Scientist: The target is the SiaC family regulatory phosphoprotein domain-containing protein from Gammaproteobacteria.

Target sequence: MLNKTSAFLDETREQTIHISVQLNYFNSSSTKMLFSLFDRLNLAAEEGNTVVLDWHHDIDDETILEFGLELAEDFPAIEFHAHAIES

Starting minibinder: SNNRRKRFLLIIIITFEDDEEEVFEIEVEEADSEDVLADLLADILDRVLELAKKGKPATVHIPIIIDEDGEEVVIRITITVSPRNEEEEEEQ

Predicted complex (target, then binder):
Amino acid sequence: MLNKTSAFLDETREQTIHISVQLNYFNSSSTKMLFSLFDRLNLAAEEGNTVVLDWHHDIDDETILEFGLELAEDFPAIEFHAHAIES
Amino acid sequence: SNNRRKRFLLIIIITFEDDEEEVFEIEVEEADSEDVLADLLADILDRVLELAKKGKPATVHIPIIIDEDGEEVVIRITITVSPRNEEEEEEQ
Repeated sequence: MLNKTSAFLDETREQTIHISVQLNYFNSSSTKMLFSLFDRLNLAAEEGNTVVLDWHHDIDDETILEFGLELAEDFPAIEFHAHAIES
Repeated sequence: SNNRRKRFLLIIIITFEDDEEEVFEIEVEEADSEDVLADLLADILDRVLELAKKGKPATVHIPIIIDEDGEEVVIRITITVSPRNEEEEEEQ
């Protein structure tokens, strides 16, 4: 069934959506999933909501950090914050 | 040939201000499970936004495990949706 109404986020009240994401690493499946989720969140932000993303990465994991930065560039309506985690 | 299997496990914990919790456990075993996962997360977001519009802000914790040919990706997502309270309160 492709009867999804993903644009149902158009209500009148401004909401604050705070997202926290942490992952150990990624592959093509997780990348596709996260891009789809963030595309939806970016649309919500363009419709007047405040969307804040806290992206958690191990302080030594530049690959996870760079992945988050790529998401931030692709979805500029989301307020992106990177958080380094010490092990 | 052995069909490739993807499975993911989601646990959805919705916590409300009055200490009520709803817990859902969802397991999907399908070759195209990333589309199913994306649709499911969108539905969860819509539900949480609807609850916030009704004055019931909630926090959702979603630990996700994606198992693909023995490679396990663990993702933790927390979503908090709250209304903007610019309307002054009417407590009496």

Colleague: All structures and binding effects here are computed estimates that experiments would need to confirm.

Scientist: What is the expected effect of swapping the binder's D to N at position 35 and P to H at position 83?

Colleague: They are expected to diminish binding. Position 35, in the binder's first helix, has no stable target contact either way. P83, on its fourth strand, grazes target E14 and Q15, and histidine only adds a brush with R13. These contacts don't explain the drop. The starting design remains our template, the best so far.

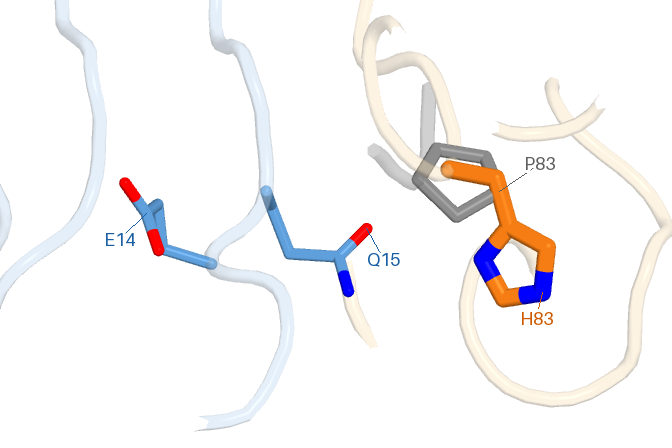
P to H at binder position 83 near target E14 and Q15, with the old side chain gray, the new one orange and target residues blue. The close-ups each come from a single predicted structure, whose polar contacts are dashed; the text counts only contacts that most of the models share.

Scientist: Does the mutant with L to Y at 37, A to V at 38 and E to D at 68 gain or lose affinity?

Colleague: It is predicted to lose affinity. On the helix, tyrosine rests against target M33 as leucine did, and valine makes fuller contact with target S36. On the third strand, however, E68 hydrogen-bonds to target N27 and S29, and aspartate loses those bonds. Its shorter reach may be the cost, though the swaps aren't separated.

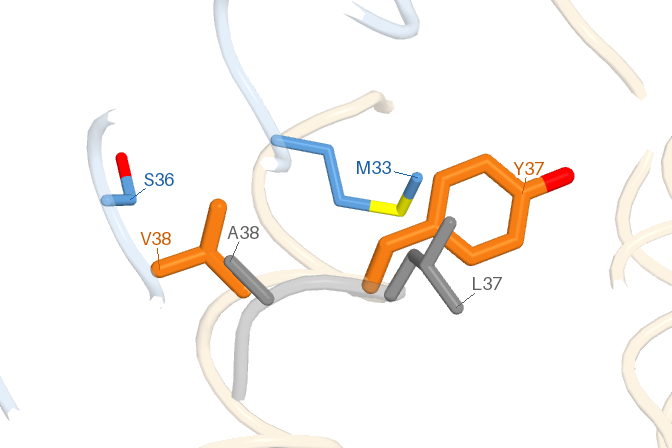
A to V at 38 and L to Y at 37, beside target M33 and S36.

Scientist: Should I worry about E to N at 34, E to K at 72 and I to A at 79?

Colleague: Yes, binding is predicted to worsen. The helix residue at 34 trades contact with target K32 for a hydrogen bond to target S29, giving up a negative charge beside a lysine. Position 72 stays peripheral. On the fourth strand, alanine hardly reaches target I19, which isoleucine lay against. Lost charge or lost hydrophobic contact could be responsible.

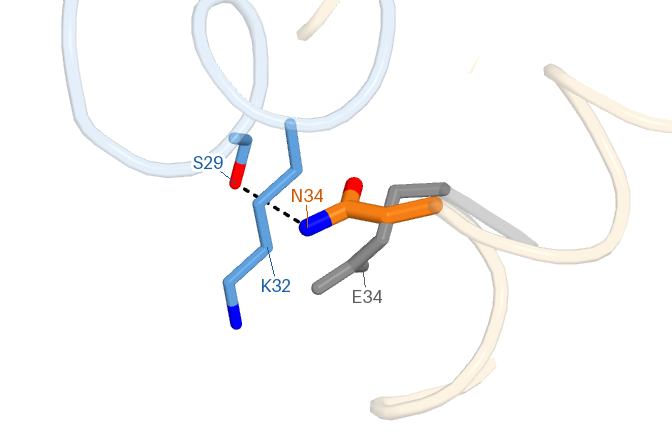
E to N at 34, with target S29 and K32.

Scientist: What should I expect from P to L at 57, V to A at 60 and I to T at 75?

Colleague: A large drop in predicted binding. Positions 57 and 60 make no lasting target contact, though they could affect the fold. Threonine at 75 still meets target L23, but is smaller and more polar than isoleucine. Binder V74 also loses its backbone pairing with target N24, and binder I66 leaves target S30, suggesting that this end of the interface loosens.

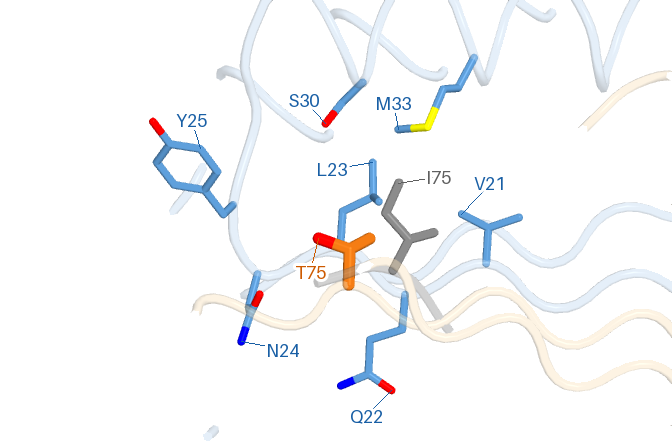
I to T at 75, facing target L23 and its neighbors.

Scientist: Is affinity gained or lost with V to T at 73 and R to N at 76?

Colleague: Neither; predicted affinity is about the same, so the template stays. Both sit on the fourth strand. Threonine has nearly valine's shape and keeps the contact with target Y25. Position 76 bonds to target Q22 through its backbone, which asparagine does as readily as arginine.

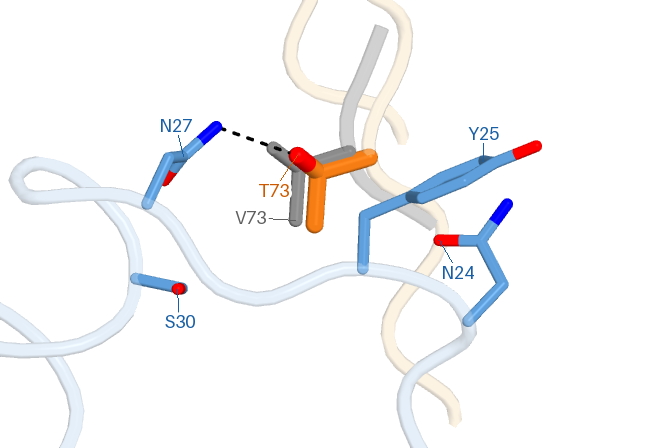
V to T at 73, near target N24, Y25, N27 and S30.

Scientist: Might D to E at 35 and A to S at 52 spoil binding?

Colleague: No, they should enhance it in the prediction, and this mutant becomes the template. Position 35 still has no settled partner. Further along the helix, A52 only grazed target Q15, whereas serine hydrogen-bonds to it. A small hydroxyl suits a glutamine's amide, making this the likelier contributor, though it isn't tested alone.

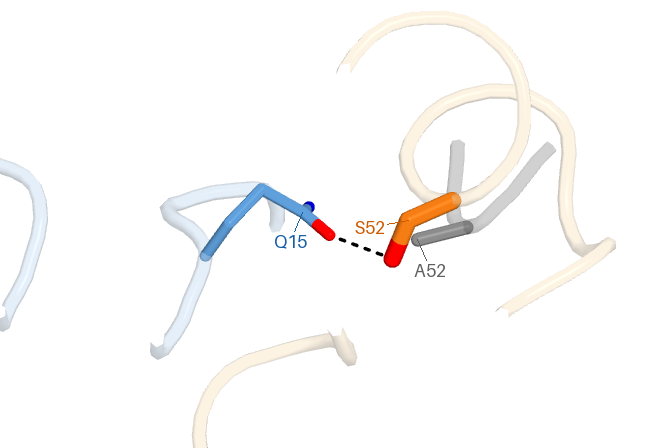
A to S at 52, beside target Q15.

Scientist: With E35 and S52 in place, what is the expected effect of V to L at 73 and R to N at 76?

Colleague: Binding is expected to fall sharply. N76 keeps the backbone bond to target Q22. In this template V73 touches target Y25 and F26, while leucine retains only Y25. Since N76 was tolerated alongside threonine, I suspect the leucine. Valine and threonine both branch close to the backbone, which favors strands and may fit this spot better.

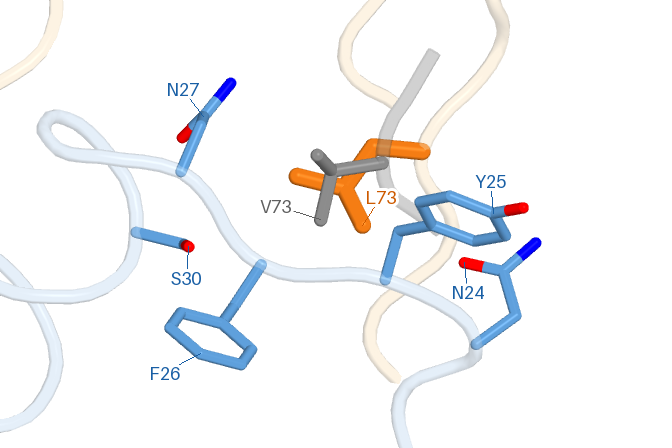
V to L at 73, with target Y25, F26 and nearby residues.

Scientist: Does I to K at 26 with I to T at 75 gain or lose affinity?

Colleague: It loses a great deal of predicted affinity. Position 26, on the binder's second strand, has no regular target contact. T75 still touches target L23, but binder I66 again leaves target S30, and binder E34 and E68 lose their contacts with target S29. Both mutants carrying T75 fare badly, which suggests a need for hydrophobic bulk there, although lysine could also disturb the fold.

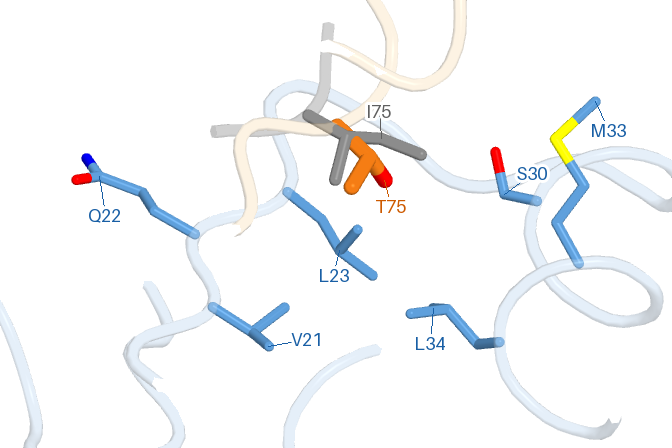
I to T at 75, among target V21, L23, M33 and L34.

Scientist: Should K to Q at 54 and S to P at 82 concern me?

Colleague: Yes, the model gives weaker binding. Helix position 54 doesn't engage the target in either form. S82 pairs its backbone with target T16, while proline merely leans against it. Proline lacks an amide hydrogen to donate, so it probably interrupts the strand pairing. The salt bridge from binder D46 to target R40 disappears too.

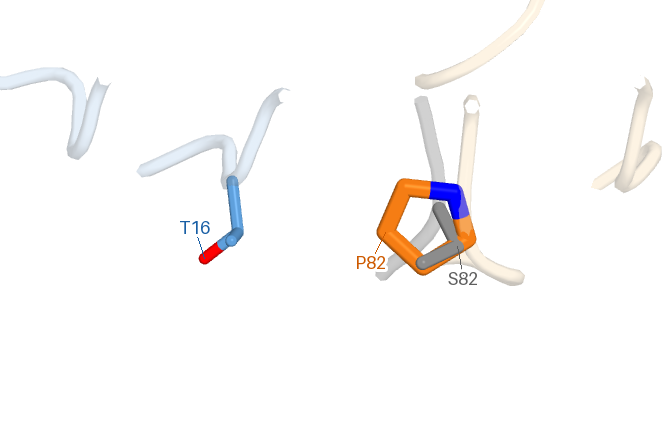
S to P at 82 beside target T16, with the old binder laid onto the new pose.

Scientist: What is expected from E to R at 34, A to Y at 42 and P to E at 83?

Colleague: Much weaker predicted binding. The template's E34 forms a salt bridge with target K32 and touches target S29. Arginine loses both interactions and puts a positive charge against that lysine. On the same helix, tyrosine at 42 meets only target R40, as alanine did, and position 83 stays marginal. Charge repulsion is plausible, but the bulky ring may share the blame.

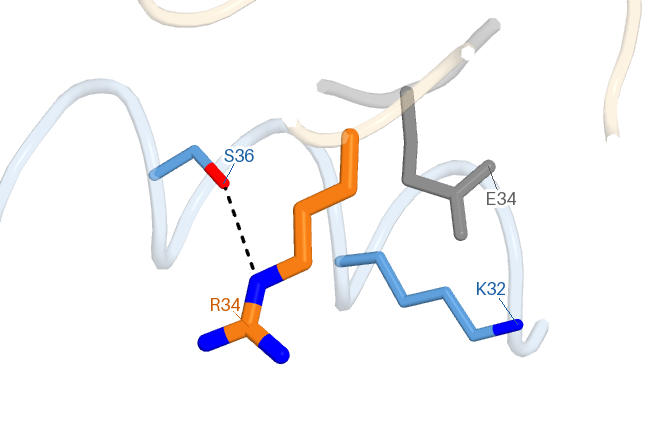
E to R at 34 near target K32 and S36, with the old binder laid onto the new pose.

Scientist: Does affinity rise or fall with K to M at 6, A to S at 38 and E to K at 71?

Colleague: It is predicted to fall. K6, on the first strand, hydrogen-bonds to target S29, and E71, on the fourth, to target Y25. Both replacements lose the bond and only brush those partners. Serine at 38 skims target M33 and S36 much as alanine did. The missing polar contacts offer the simplest explanation.

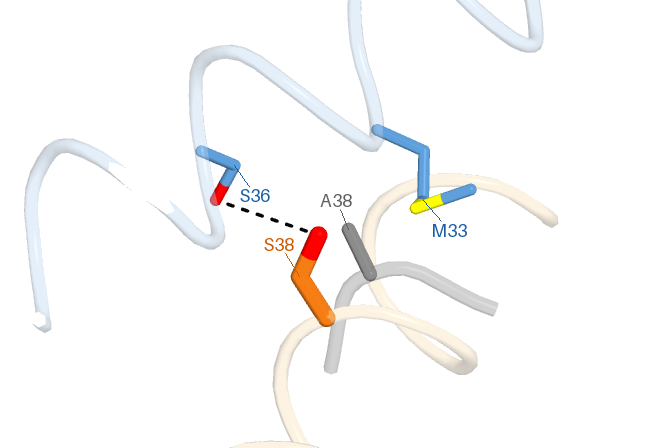
A to S at 38, next to target M33 and S36.

Scientist: I'm worried about E to L at 71 and I to L at 79. Should I be?

Colleague: Yes, binding is computed to worsen. Leucine at 71 cannot make glutamate's hydrogen bond to target Y25 and loses contact altogether. Leucine at 79 still sits against target I19. That points toward position 71, where lysine also lost the bond, but a subtler misfit at 79 remains possible.

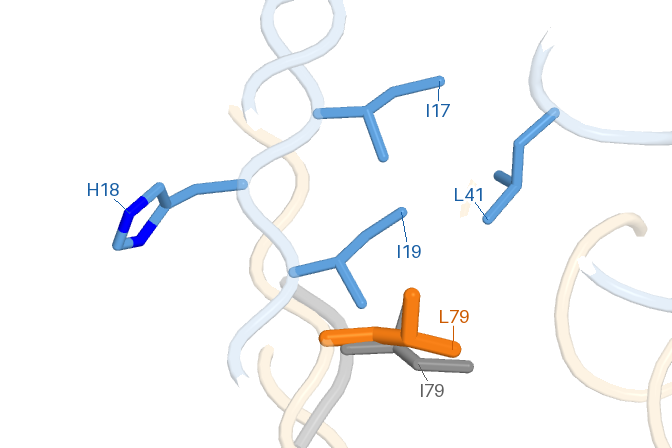
I to L at 79, with target I17, H18, I19 and L41.

Scientist: What effect is expected from K to E at 6 and E to F at 34?

Colleague: They are expected to diminish binding. Glutamate at 6 loses the hydrogen bond to target S29. Phenylalanine at 34 settles against target M33, giving up contact with target S29 and the salt bridge to K32. The new hydrophobic contact apparently doesn't repay the polar losses.

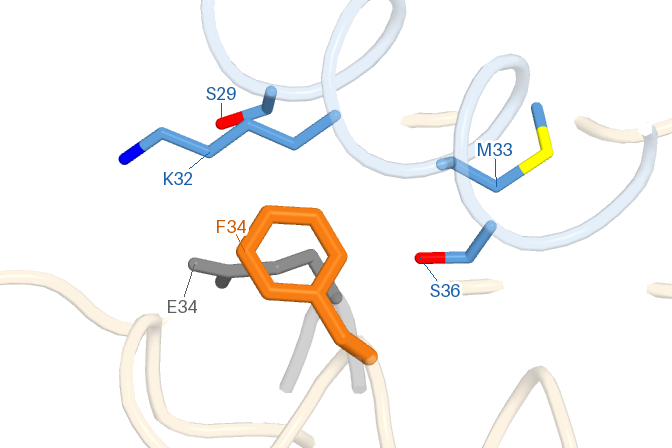
E to F at 34 near target S29, K32, M33 and S36, with the old binder laid onto the new pose.

Scientist: Is affinity gained or lost with A to I at 42, R to N at 76 and R to K at 84?

Colleague: It is predicted to gain affinity, making this the new template. Alanine at 42 reached only target R40. Isoleucine also meets target S36 and L37, and binder A38 now rests on target M33, suggesting a snugger fit of the helix. N76 keeps its backbone bond. In the loop after the fourth strand, K84 retains the backbone bond to target E14 and trades arginine's salt bridge there for a hydrogen bond to target T50. Either 42 or 84 could drive the gain.

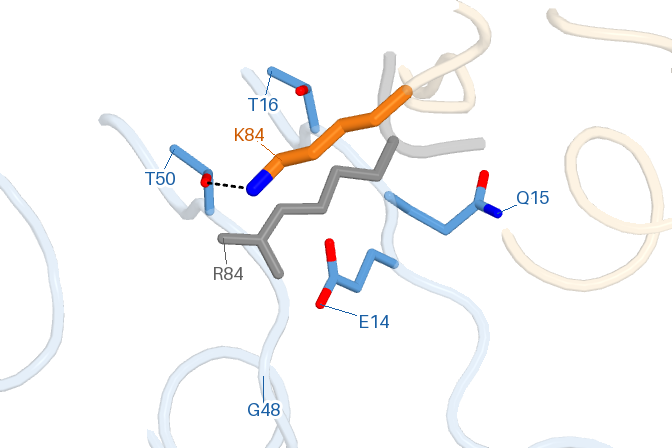
R to K at 84, with target E14, Q15, T16, G48 and T50.

Scientist: Could E to Y at 34, I to Y at 42 and L to F at 45 wreck binding?

Colleague: Yes, predicted binding is far worse. Y34 touches target K32 but has no charge to complement it, and loses target S29. Y42 keeps target R40 while losing S36 and L37. F45 adds target I17 to leucine's contact with target L41, yet binder A38 comes away from target M33. The rings may be too bulky for the helix to seat closely.

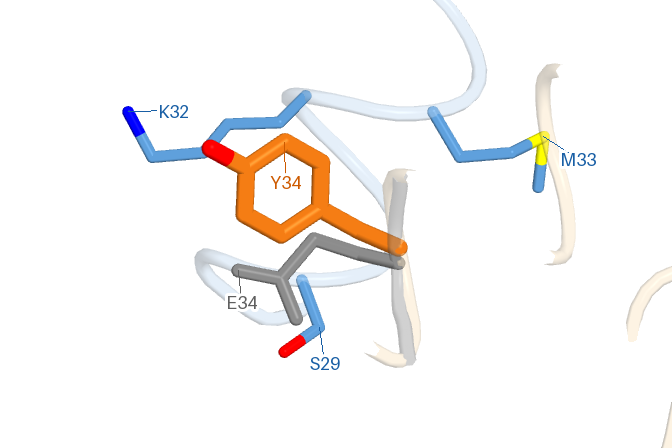
E to Y at 34, beside target S29, K32 and M33.

Scientist: What is the expected effect of E to I at 22 and L to I at 49?

Colleague: They are expected to enhance binding, so both enter the template. Position 22, on the second strand, has no persistent target contact. On the helix, isoleucine at 49 keeps leucine's contact with target I17 and drops the one with target Q15. The contacts don't account for the gain. Isoleucine's preference for strands might help at 22, but that is conjecture.

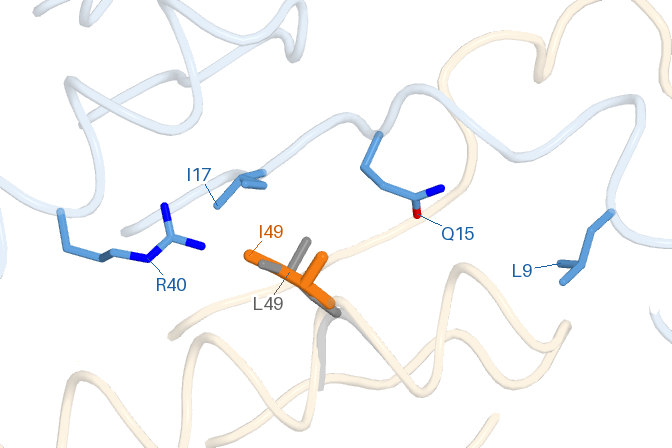
L to I at 49, with target L9, Q15, I17 and R40.

Scientist: Which design is best overall?

Colleague: That last mutant, predicted to bind far better than the start, with a confidently modelled interface. It carries I22, E35, I42, I49, S52, N76 and K84.

Final sequence: SNNRRKRFLLIIIITFEDDEEIVFEIEVEEADSEEVLADLLIDILDRVIELSKKGKPATVHIPIIIDEDGEEVVINITITVSPKNEEEEEEQ

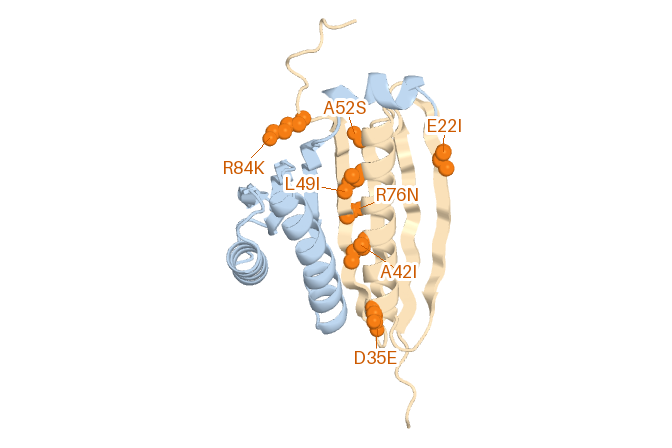
The whole final complex, with the target pale blue, the binder pale orange and side chains that differ from the start as orange spheres.

Scientist: So what does this target want from a binder?

Colleague: The predictions favor a strand that pairs with the target from E14 to N24, through the backbones of binder positions 74, 76, 78, 80, 82 and 84. Between them, branched hydrophobic residues at 75, 77, 79 and 81 cover target L23, I19 and I17, while valine or possibly threonine at 73 suits target Y25.

On the binder's helix, they favor aliphatic side chains at 37, 41, 42, 45 and 49, with a small alanine at 38, against target M33, L37, L41 and I17. Around this core, they favor matched polar partners: binder K6 and E68 for target S29, E34 for target K32, D46 for target R40, S52 for target Q15, E71 for target Y25, and a positive residue at 84 for target E14.

They disfavor proline at 82, threonine at 75, leucine at 73, aromatic rings at 34 and 42, and removing those polar partners. Since every mutant combines swaps, each single-position preference remains an inference.